Interviewer: The target is a bacterial TIGR02266 family protein: MDDKRKSGRIKKSIKCEVYSDGLTFSSTIDISDGGMFISTPEPLNENSEVDLVLHLPGTDPIDLKARVRWNRDERDEDIRAGMGVEFLNPTTKQTALINKYLEG

The starting binder is a nanobody, numbered sequentially along its chain: QVQLQESGGGLVQPGGSLRLSCAASGLTYIFNVMSWYRQAPGKERELVATTRAYDGKTQYADSVKGRFTISRDNAKNTVSLQMNSLKPEDTAVYYCNLRIFTWRGEEEYWGQGTQVTVSS

Folding the sequences together gives this model.
Amino acid sequence: MDDKRKSGRIKKSIKCEVYSDGLTFSSTIDISDGGMFISTPEPLNENSEVDLVLHLPGTDPIDLKARVRWNRDERDEDIRAGMGVEFLNPTTKQTALINKYLEG
Amino acid sequence: QVQLQESGGGLVQPGGSLRLSCAASGLTYIFNVMSWYRQAPGKERELVATTRAYDGKTQYADSVKGRFTISRDNAKNTVSLQMNSLKPEDTAVYYCNLRIFTWRGEEEYWGQGTQVTVSS
Repeated sequence: MDDKRKSGRIKKSIKCEVYSDGLTFSSTIDISDGGMFISTPEPLNENSEVDLVLHLPGTDPIDLKARVRWNRDERDEDIRAGMGVEFLNPTTKQTALINKYLEG
Repeated sequence: QVQLQESGGGLVQPGGSLRLSCAASGLTYIFNVMSWYRQAPGKERELVATTRAYDGKTQYADSVKGRFTISRDNAKNTVSLQMNSLKPEDTAVYYCNLRIFTWRGEEEYWGQGTQVTVSS
């Protein structure tokens, strides 16, 4: 068996707390530069603003604001319900922390 | 950039078996869906089988249920399609498909395809 670390990237599961108008939940997310996909059975409406607490390995929690750019319901043939959110005005330090995590 | 590479196609007699493989390089997203599609000459591309990385759920076209099995190695981001009891009607180019979900939306990637021919 080959060494998995040398032949591909290790997928990482990250949790994020999401806050919107009295609604609070924790979800597994896929993060990228500028935003994330949030898996949730109850996605918020497009253009909703949310507060996020992002838990990256090796850092203190990151408090971010974001806006829902798209959402979807669950479909048997493709993906779980969820929403794509764009970070709003992240600081240079927050962006650097996220980019460092994405680089691995 | 994500790239898909299929392998395992070929010529086989009716009733035979083949195993297709598709490796996804550059894939770092945990919420992704990998699928096999096929396209016979003169026909539209159709979904054959799909699997979701995050929960392993699978789905099959009615025409292949009980004969084809999709499986996935998440550590290597490789999906396979075991095709048993092959029929001439299964003759097609088989394409690997990947869908990922980012904050911008859904992105879709296709492999180049691999020919499967079922003939005497």

Where do they meet?

Designer: The binder's CDR1 lies along the target strand around D30, CDR2 faces the target's charged loop ending at R80, and CDR3 covers target F37 and W70. All structures and binding changes here are computed, with nothing measured in a lab.

Interviewer: Is swapping L to G at position 27, F to Y at 31, Y to D at 54 and F to N at 101 likely to strengthen binding?

Designer: No, it is probably neutral, so the starting design stays. Binder Y31 adds a hydrogen bond, D54 pairs with target R80, and N101 keeps the phenylalanine's neighbors. Gains and losses may cancel.

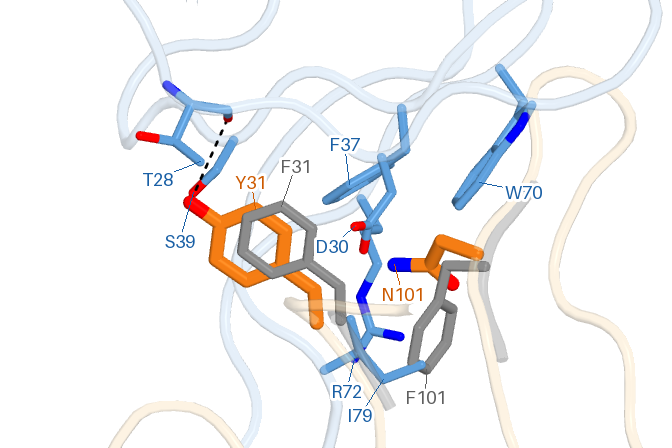
F to Y at 31 and F to N at 101 near target T28, F37 and W70, with old side chains gray, new ones orange and target residues blue. Only one of the repeated predictions is pictured each time, with dashes for its possible hydrogen bonds; the text follows the consensus of the predictions, so the two can differ.

Interviewer: Would F to Y at position 31 with Y to E at 54 hurt the interaction?

Designer: No, it is predicted to help, and this candidate becomes the current lead. In CDR1, Y31 keeps the ring against target F37 while adding a hydrogen bond to the backbone of target T28. In CDR2, E54 trades packing on target R80 for a salt bridge. Either could be responsible.

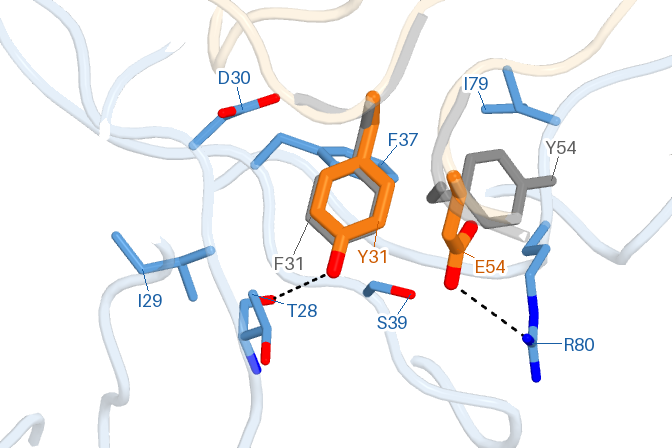
F to Y at 31 and Y to E at 54, with target T28, F37 and R80.

Interviewer: What is expected from T to P at position 28, V to I at 33, W to E at 103 and G to Y at 105?

Designer: Binding is likely far weaker, and no reliable pose emerges. Binder W103 normally covers target G34, G35, M36 and V85, a surface probably ill suited to a charge. Proline also lacks the backbone NH, which may disrupt position 28's hydrogen bond with target K11.

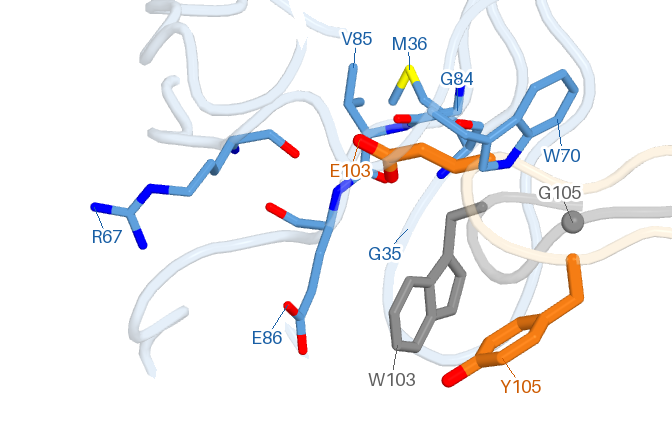
W to E at 103 and G to Y at 105, overlaid on the earlier pose near target G35, W70 and V85.

Interviewer: Should K to N at position 57 with F to E at 101 strengthen binding?

Designer: No, it probably weakens it. Binder N57 loses the lysine's hydrogen bond to the backbone of target D76. E101 gains a salt bridge with target R72, but placing a charge against target F37, W70 and I79 may cost more.

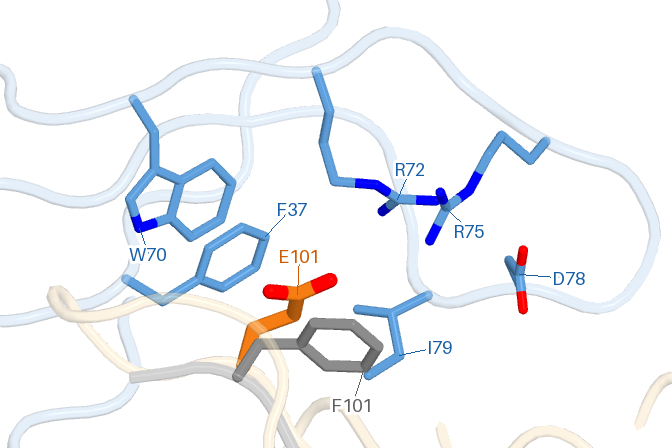
F to E at 101, with target F37, W70, R72 and I79.

Interviewer: Is T to L at position 28 with I to V at 30 likely to hurt?

Designer: No, the interaction probably stays the same, as does the current lead. Binder L28 rests on target K11 in place of a backbone hydrogen bond. The smaller V30 loses some packing but keeps its backbone bond to target D30.

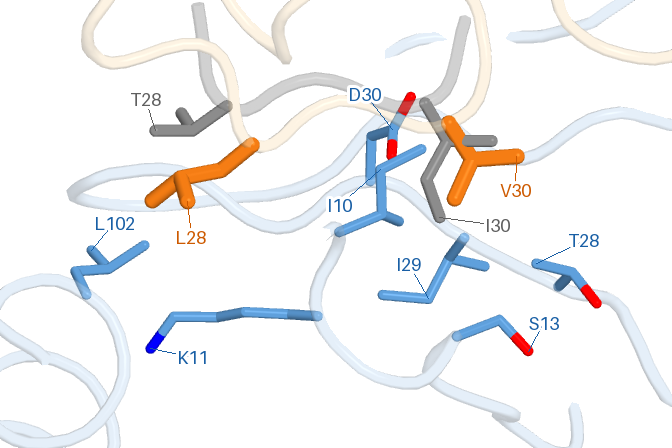
I to V at 30 and T to L at 28, with target I10, K11 and D30.

Interviewer: How does I to V at position 30 with F to Y at 101 compare with the current lead?

Designer: Binding is likely improved, and both swaps carry forward. Binder V30 now touches target T28, while Y101 meets the same target F37, W70 and I79 as before. Valine brings no gain in the previous candidate, which hints at the tyrosine, though the contacts show no clear reason.

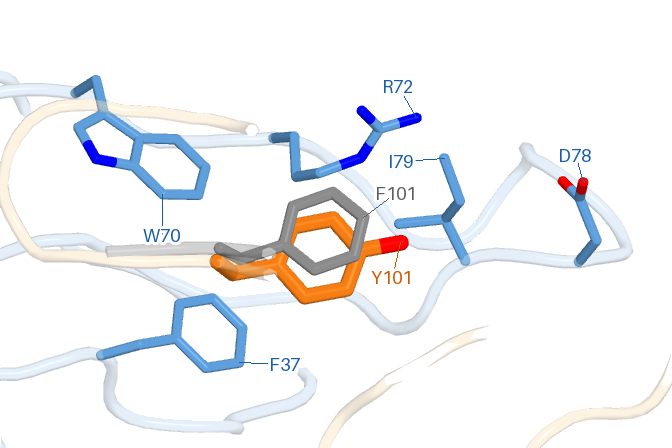
F to Y at 101, with target F37, W70 and I79.

Interviewer: Is V to S at position 30 with E to P at 106 likely to strengthen binding?

Designer: No, it probably weakens it greatly. Binder S30 gains a hydrogen bond to target D30 but gives up packing on target T28. P106 touches target W70, yet may distort CDR3, since binder W103 loses contact with target V85.

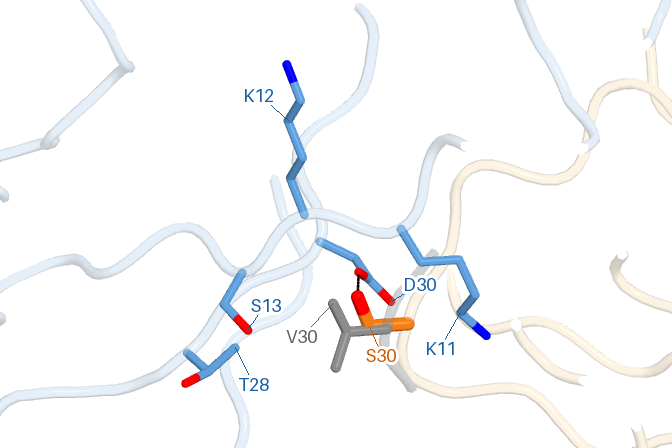
V to S at 30, with target S13, T28 and D30.

Interviewer: Would Y to F at position 31 with W to Y at 103 hurt?

Designer: Yes, it likely does. Binder F31 has no hydroxyl for the backbone of target T28. Y103 covers much of the tryptophan's patch but loses target R69 and the hydrogen bond to the backbone of target D33. Both keep a ring, so those finer contacts may matter.

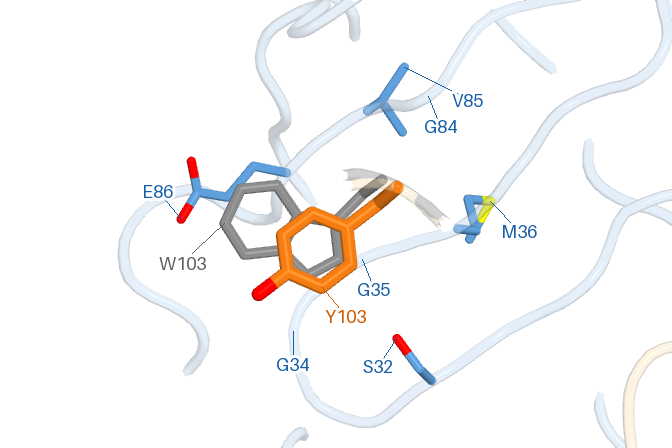
W to Y at 103, with target G34, G35, M36 and V85.

Interviewer: What is the forecast for L to F at position 27 with Y to F at 101?

Designer: Binding is likely impaired. Binder position 27 hardly engages the target either way, and F101 keeps the tyrosine's neighbors. The contacts don't explain the drop, but it fits a preference for tyrosine over phenylalanine at 101.

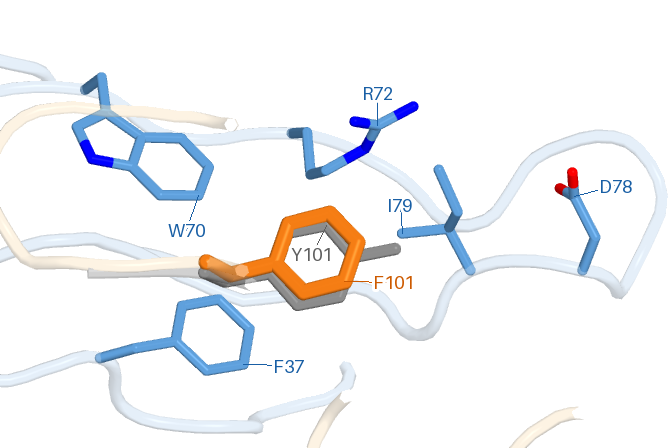
Y to F at 101, with target F37, W70 and I79.

Interviewer: Should E to Y at position 54 with R to I at 99 improve binding?

Designer: No, it is predicted to be much weaker. Binder E54 only grazes target R80 by now, and Y54 makes no lasting contact. The clearer loss is in CDR3, where I99 cannot replace the arginine's salt bridge with target D78.

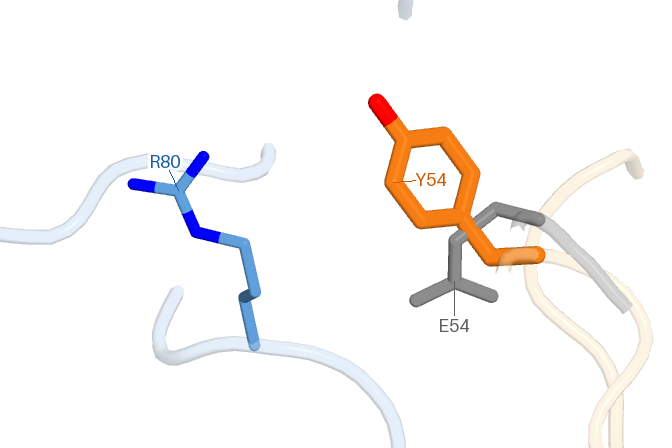
E to Y at 54, with target R80.

Interviewer: Is Q to Y at position 59 with W to N at 103 likely to do harm?

Designer: Yes, probably severe harm, with no dependable pose. Binder Q59 ordinarily leans on target E77, whereas W103 spans two target strands. Asparagine seems too small and polar to replace that broad ring.

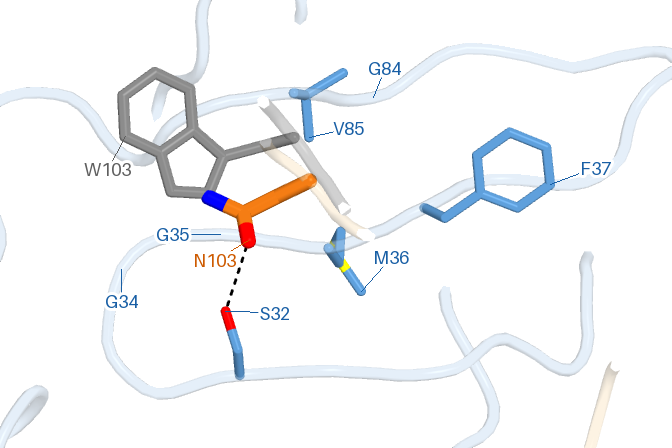
W to N at 103, with target G35, M36 and V85.

Interviewer: How should Y to L at position 31 with Y to E at 101 fare?

Designer: Binding likely falls below the current lead's. Binder L31 loses target S39 and the hydrogen bond to target T28. E101 again pairs with target R72, but leaves target W70 and I79. The salt bridge seems not to repay these losses.

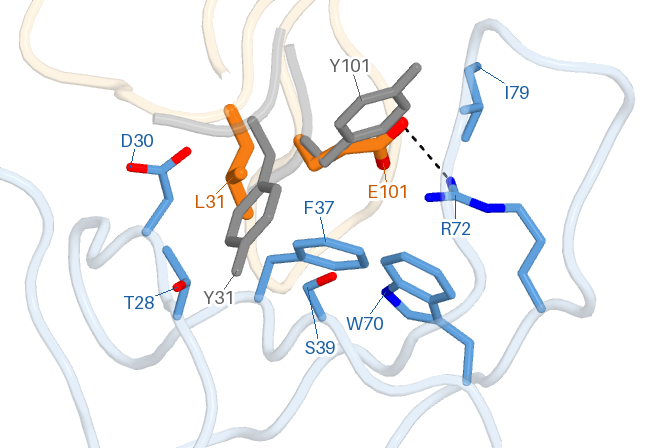
Y to L at 31 and Y to E at 101, with target F37, S39, W70 and R72.

Interviewer: Are Y to F at position 29, Y to W at 31, D to L at 55 and R to K at 104 likely to strengthen binding?

Designer: No, they probably weaken it. Binder F29 loses target S32, while W31 keeps the tyrosine's contacts and adds target R80. Positions 55 and 104 stay peripheral, so no cause stands out.

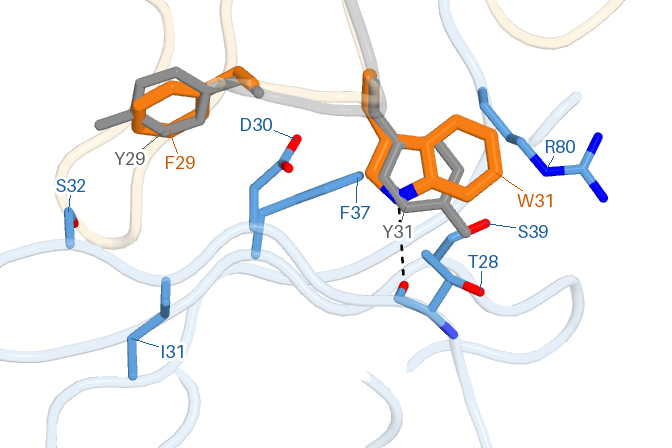
Y to W at 31 and Y to F at 29, with target D30, S32, F37 and R80.

Interviewer: Would T to H at position 28, N to H at 32, E to Y at 54 and Y to L at 101 hurt?

Designer: No, they are predicted to help, and all four enter the current lead. Binder L101 keeps target F37, W70 and I79 and adds R72 and R80, perhaps because a branched side chain fits better than a flat ring. Binder H28 reaches target L102, H32 brushes target I79, and Y54 rests on target R80. Binder Y31 also gains a hydrogen bond to target S39. No single swap can take the credit.

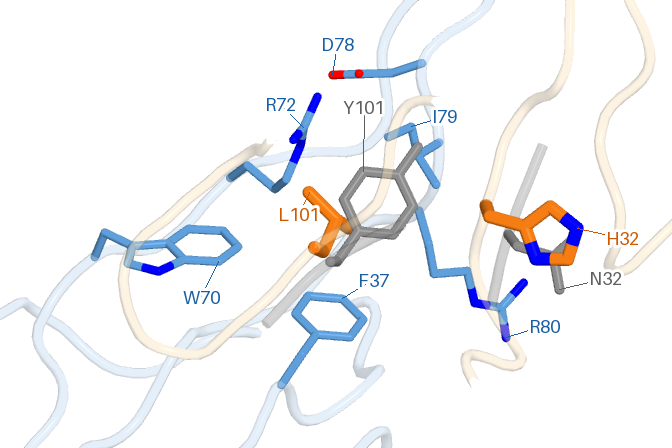
Y to L at 101 and N to H at 32, with target F37, W70, I79 and R80.

Interviewer: What is expected from V to T at position 30 with L to Q at 101?

Designer: Binding is likely much impaired. Binder T30 trades packing on target S13 for a hydrogen bond to target D30. Q101 bonds to target R72 but loses W70, I79 and R80. Both exchange nonpolar packing for a polar contact, apparently a poor bargain.

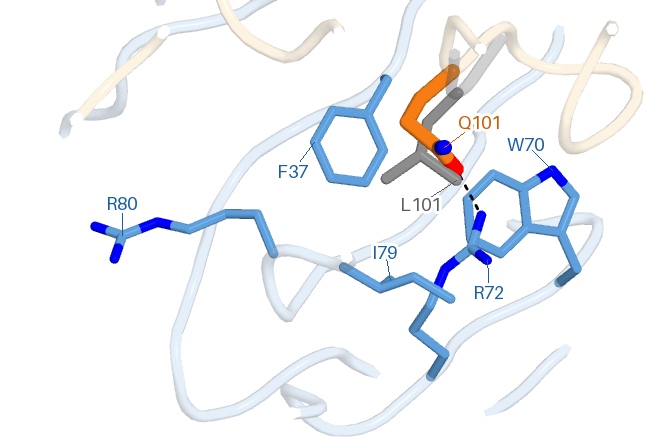
L to Q at 101, with target F37, W70, R72 and I79.

Interviewer: Could K to Q at position 57, R to S at 99, L to I at 101 and G to L at 105 strengthen binding?

Designer: No, they probably weaken it sharply, and the pose becomes uncertain. Binder R99 and L101 both lie against target I79 in the current lead. Serine is much shorter and isoleucine branches earlier, so that packing may suffer, though the cause is unresolved.

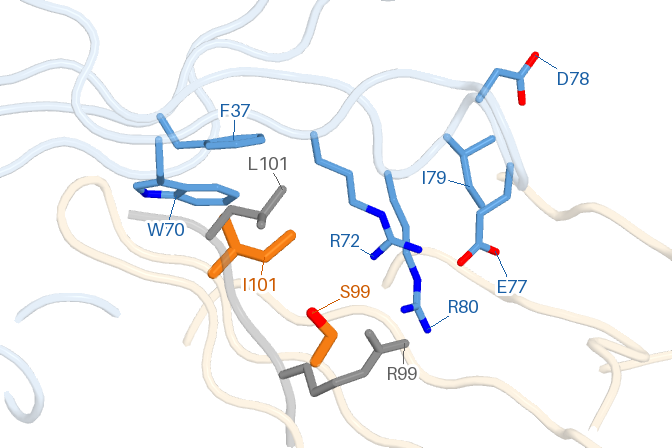
L to I at 101 and R to S at 99, with target F37, W70 and I79.

Interviewer: Are V to E at position 30, Y to F at 31, L to F at 101 and W to Y at 103 likely to hurt?

Designer: Yes, likely by a lot. Binder E30 bonds to target S13 but brings negative charge near target D30. Binder F31 loses its hydrogen bond to target S39, Y103 loses the one to target D33, and F101 no longer reaches target R80. These losses may add up.

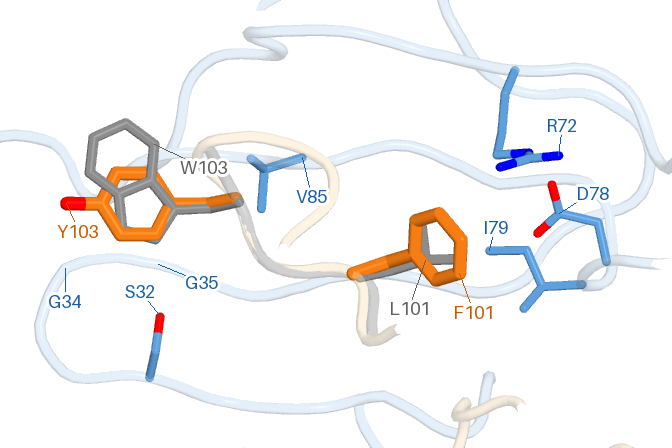
W to Y at 103 and L to F at 101, with target G34, G35, I79 and V85.

Interviewer: What is the outlook for Y to G at position 31, Y to T at 54, K to M at 57 and G to N at 105?

Designer: Binding is likely far weaker, and the pose moves. Binder G31 has no side chain to cover target T28, F37 and S39, and T54 only skims target R80. M57 picks up target D78 and N105 stays marginal, probably too little to offset two missing rings.

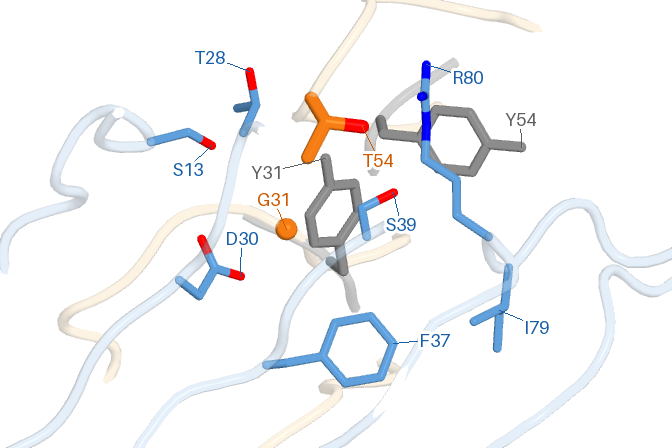
Y to G at 31 and Y to T at 54, with target T28, F37, S39 and R80.

Interviewer: Which design comes out best?

Designer: The current lead, with H28, V30, Y31, H32 and L101 as its changes from the start. Its modelled interface is confident and its predicted binding far better: QVQLQESGGGLVQPGGSLRLSCAASGLHYVYHVMSWYRQAPGKERELVATTRAYDGKTQYADSVKGRFTISRDNAKNTVSLQMNSLKPEDTAVYYCNLRILTWRGEEEYWGQGTQVTVSS

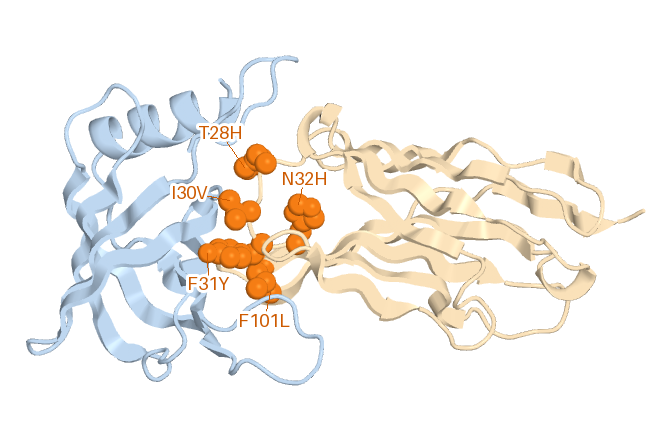
The final complex, target pale blue and binder pale orange, with side chains that differ from the start as orange spheres.

Interviewer: What does this target want from a binder?

Designer: The predictions favor three main side chains, with the caveat that swaps always come in groups. Binder position 103 suits tryptophan, spread over target G34 to M36 and V85. Position 31 suits tyrosine, offering a ring to target F37 and a hydroxyl to nearby polar groups. Position 101 suits leucine, or tyrosine in the earlier lead, against target F37, W70 and I79.

Around these, they favor valine or isoleucine at binder position 30, arginine at 99, and backbone hydrogen bonds to target D30 and W70. Position 54 accepts tyrosine or glutamate beside target R80. They disfavor replacing W103 or Y31, putting polar side chains at 30, and placing glutamate or glutamine at 101, even when that gains a bond to target R72.